Nanobody design against Caldicellulosiruptor HPr

The starting design is a nanobody that lays CDR3 along a strand of its target, the phosphotransferase system phosphocarrier protein HPr from Caldicellulosiruptor. CDR1, CDR2 and part of the framework rest against a helical surface. All structures and binding outcomes here come from computational prediction, not measurement.

Target sequence: MQSLHMKIENSQGISSRAAALLVQVASKFKSLILVEKDEKRANAKSIMGLMSLMVDYGDEITIITDGEDEKEALEAVLRLIQSDFSEQVADEITQQEIKKENNEENDKENNEDDNE

Starting nanobody: QVQLVETGGGLVQPGGSLRLSCTASGFALRNSASRWVRQAPGKGLEWLSGIVGPEGSTTYADSVKGRFTISRDNAKNTLYLQMNSLQPDDTAVYFCAANIIIPLGPGHYYLTREYWGQGTQVTVSS

Numbering is sequential along each chain and follows no antibody scheme. Binder Gly107, Tyr109 and Leu111 pair through backbone hydrogen bonds with target Ser3 and His5. On the helical side, binder Trp47 rests on target Ser83 and Val89, and binder Lys65 forms a salt bridge with target Glu92. Each variant is compared with the incumbent, the best design so far.

What does L111I in CDR3 do to the starting design?

Result: It is predicted to be strongly deleterious. Leu111 nestles against target Leu4, Met6 and Leu78, whereas the variant cannot be placed reliably. Isoleucine branches closer to the backbone and may fit this site poorly.

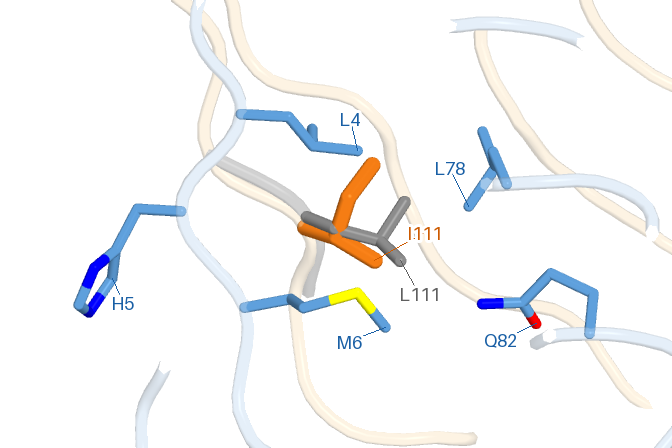
L111I beside target Leu4, His5, Met6 and Leu78, with the old side chain gray, the new one orange and target residues blue. Only one of the repeated predictions is pictured each time, with dashes for its possible hydrogen bonds; the text counts only contacts that most of the models share.

How does A33Y in CDR1 fare?

Result: It ranks far lower. Ala33 touches target Leu78 and Gln82, and with tyrosine no dependable binding arrangement emerges. The ring is probably too bulky for a position so near the helix.

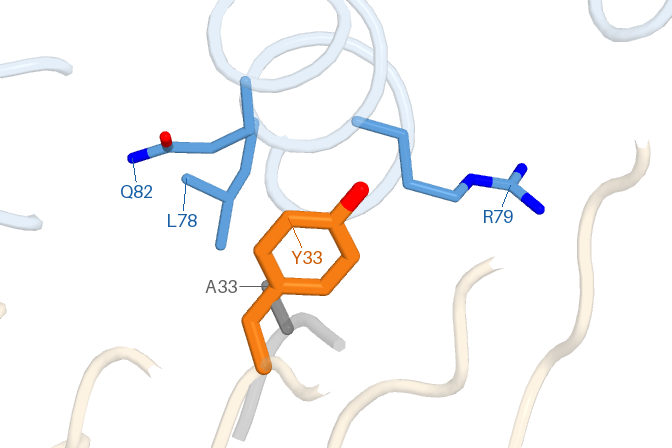
A33Y beside target Leu78, Arg79 and Gln82.

What follows from V52Q in CDR2?

Result: The predicted effect is positive, and this variant becomes the incumbent. Val52 simply leans on target Glu75 and Arg79. Gln52 hydrogen-bonds to the backbone of both while lying against Leu78 and Arg79. Binder Asn99 also gains a bond to target Gln82. These polar links may outweigh some lost packing elsewhere on target Leu4 and Leu78.

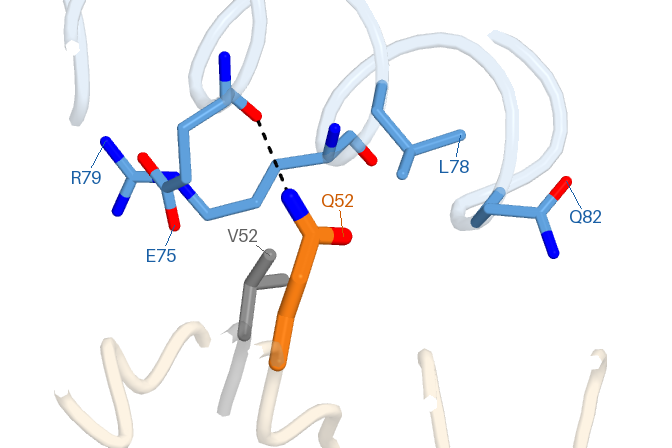
V52Q with target Glu75, Leu78 and Arg79.

How does Y109M in CDR3 compare with the incumbent?

Result: It underperforms badly in silico. Tyr109 pairs its backbone with target Ser3 and His5 and contacts Leu4, but the methionine variant has no trustworthy placement. The ring may steady the strand pairing in a way that a flexible chain cannot.

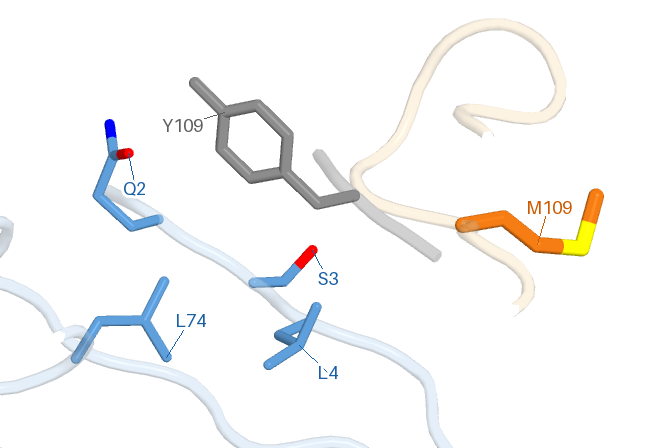
Y109M overlaid on the earlier design's pose, near target Gln2, Ser3, Leu4 and Leu74.

What is the effect of S57E in CDR2?

Result: It is expected to reduce affinity sharply. Ser57 hydrogen-bonds to target Glu75, and glutamate instead sets a negative charge beside that acid. The repulsion seems to cost more than a new salt bridge with target Arg79 returns. Binder Asn99 also loses its bond to target Gln82.

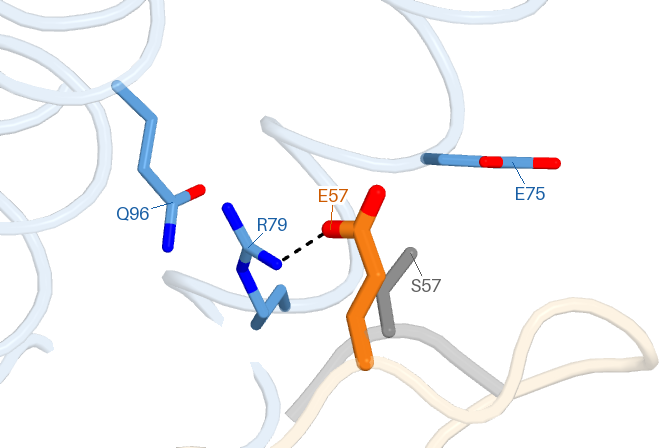
S57E near target Glu75, Arg79 and Gln96.

With Gln52 in the binder, how does L111I fare?

Result: It again ranks far lower. Here Leu111 bonds to the backbone of target His5 and touches Met6, and the swap leaves the complex uncertain. The change in CDR2 does not appear to relax the shape requirement.

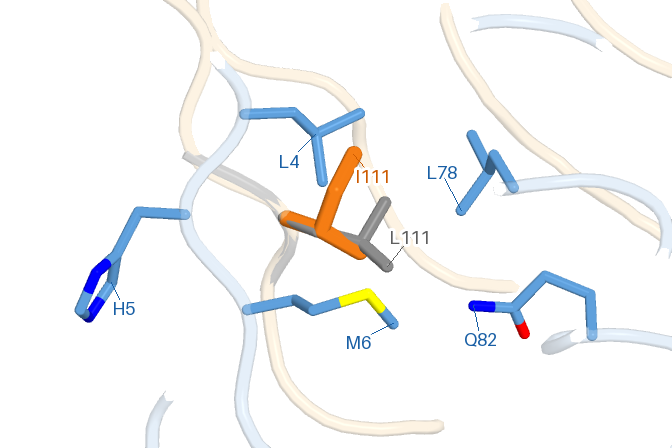
L111I among target Leu4, His5, Met6 and Leu78.

What happens with G107K in CDR3?

Result: The predicted effect is strongly negative. Lysine keeps glycine's backbone bond to target Ser3, adds contact with Met1 and Gln2, and forms a salt bridge with Glu70. Elsewhere, however, binder Gln52 loses its bond to target Arg79, and binder Glu55 comes near target Glu75. A side chain here may shift how the whole nanobody sits.

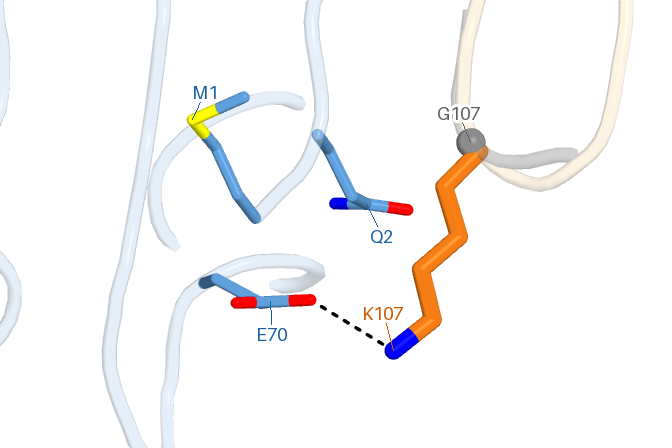
G107K with target Met1, Gln2 and Glu70.

Where does E114A in CDR3 rank?

Result: It ranks far higher and joins V52Q in the incumbent. Glu114 bonds through its backbone to target Glu9, but also brings a like charge close to it. Alanine keeps the bond and removes the charge, which probably explains the gain. Binder Ala33 and Leu111 pick up contact with target Gln82 and Leu4, respectively, while binder Ser57 loses its bond to target Glu75.

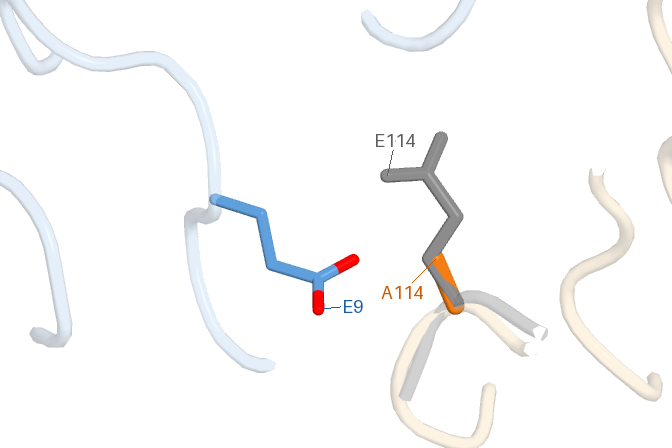
E114A next to target Glu9.

What does N99V in CDR3 do?

Result: It is predicted to be deleterious. Asn99 hydrogen-bonds to target Glu9 and Gln82, whereas valine merely touches Gln82. A nonpolar side chain is probably a poor partner for these polar groups.

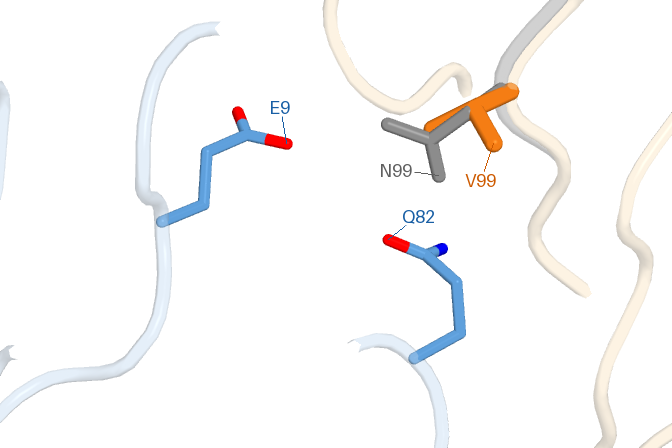
N99V with target Glu9 and Gln82.

How does L111I perform in a binder carrying Gln52 and Ala114?

Result: It underperforms in silico by a wide margin. Isoleucine keeps the backbone bond to target His5 and the contacts with Leu4 and Met6, but no longer reaches Leu78. Binder Gln52 also loses its bonds to the target helix, although binder Arg35 gains one to target Gln82. The altered branching may unsettle the fit well beyond its own site.

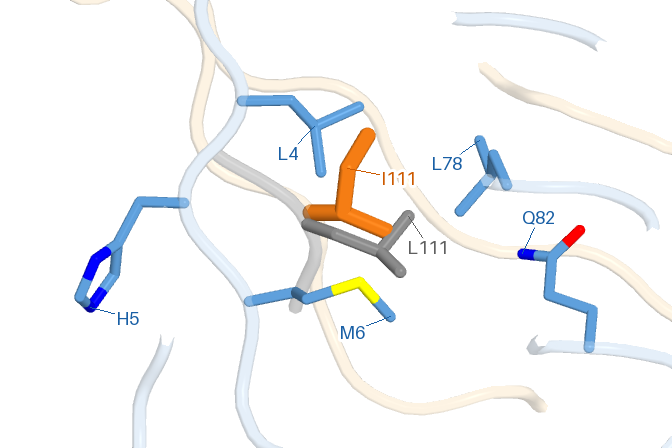
L111I with target Leu4, Met6, Leu78 and Gln82.

What is expected of G107Y in CDR3?

Result: It is expected to reduce affinity. Tyrosine makes the same backbone bond to target Ser3 as glycine, so the contacts do not explain the drop. Since lysine also ranks lower, the loop may need glycine's small size or backbone freedom.

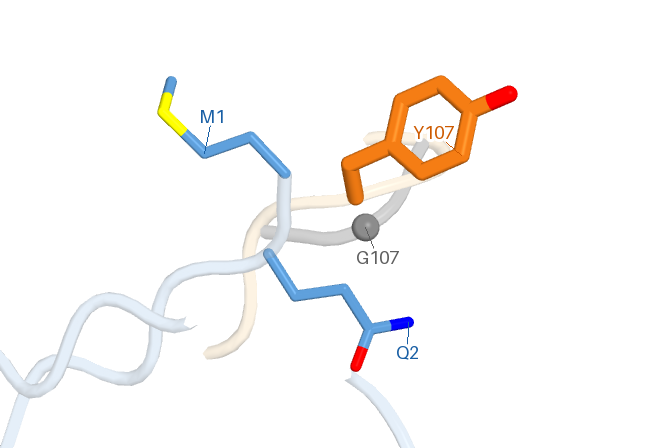
G107Y beside target Met1 and Gln2.

How does N99R in CDR3 compare?

Result: It is predicted to be beneficial and is carried forward. Arginine keeps the hydrogen bond to target Gln82, replaces the one to Glu9 with a salt bridge, and reaches the backbone of Lys7. Its length and positive charge seem to suit this patch, even though binder Tyr109 and Leu111 lose contact with target Leu4.

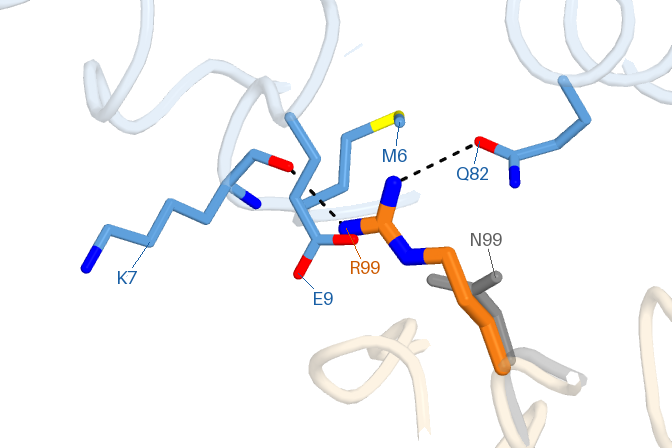
N99R among target Met6, Lys7, Glu9 and Gln82.

What comes of Q52R in CDR2?

Result: The variant ranks far lower. Arginine stays against target Leu78 and forms a salt bridge with Glu75, but gives up glutamine's bonds to the backbone of Glu75 and Arg79 and its packing against Arg79. A well-placed amide appears to matter more here than an opposite charge.

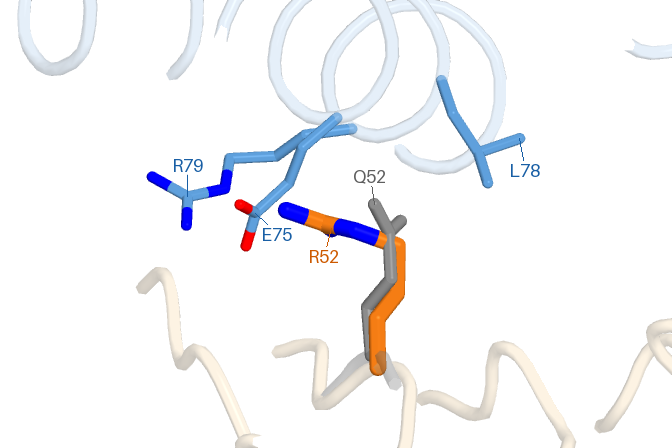
Q52R near target Glu75, Leu78 and Arg79.

How does R99E in CDR3 fare?

Result: It is predicted to be severely deleterious. Arg99 links target Lys7, Glu9 and Gln82, while the glutamate variant yields no credible docking. Repulsion from target Glu9 is a likely cause, in keeping with E114A.

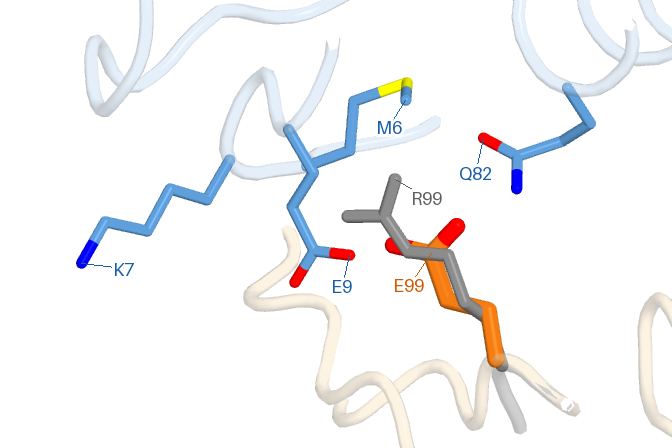
R99E overlaid on the earlier design's pose, near target Lys7, Glu9 and Gln82.

What does S57K in CDR2 do?

Result: It is predicted to be neutral, so the incumbent stays. In that design Ser57 once more hydrogen-bonds to target Glu75. Lysine makes a salt bridge there instead, but also lies against the positive target Arg79. Attraction and repulsion may roughly cancel.

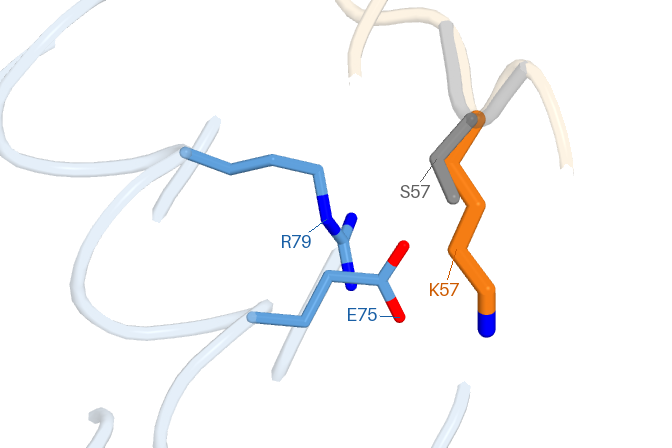
S57K beside target Glu75 and Arg79.

Where does S57R rank?

Result: It ranks about level with the incumbent and is not kept. Like lysine, arginine trades serine's hydrogen bond for a salt bridge with target Glu75 and a like charge beside Arg79. Either sign of charge meets an unfavorable neighbor here, though only the acid carries a clear predicted penalty.

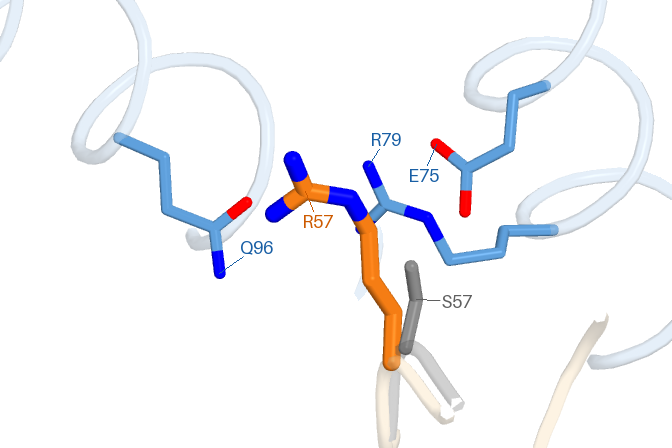
S57R with target Glu75, Arg79 and Gln96.

The best design overall is V52Q/N99R/E114A, which ranks far higher than the start and has a confidently predicted interface.

Final nanobody: QVQLVETGGGLVQPGGSLRLSCTASGFALRNSASRWVRQAPGKGLEWLSGIQGPEGSTTYADSVKGRFTISRDNAKNTLYLQMNSLQPDDTAVYFCAARIIIPLGPGHYYLTRAYWGQGTQVTVSS

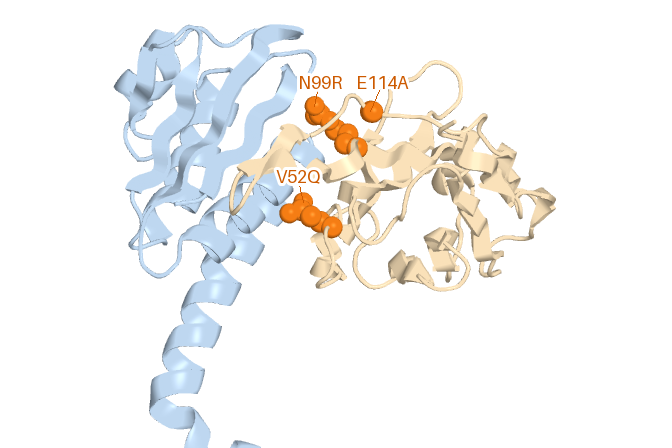
The whole final complex, with the target pale blue, the binder pale orange and side chains that differ from the start as orange spheres.

The predictions favor a binder whose CDR3 pairs with the target strand at Ser3 and His5, using glycine at 107, tyrosine at 109 and leucine at 111. Near target Glu9, they favor a long, positive side chain at binder position 99 and a small, uncharged one at 114. Against the helical surface, they favor alanine at 33, a glutamine at 52 that reaches the target backbone, and serine at 57, where lysine and arginine do about as well. Binder Trp47, Thr59, Asp62 and Lys65 extend the interface, but their preferences are untested.

The predictions disfavor acids at binder positions 57, 99 and 114, a bulky ring at 33, valine at 99, large side chains at 107, methionine at 109 and even isoleucine at 111. They also caution against trusting a new salt bridge alone: at 52 and 107, one comes with lost hydrogen bonds to the target helix and much lower predicted affinity.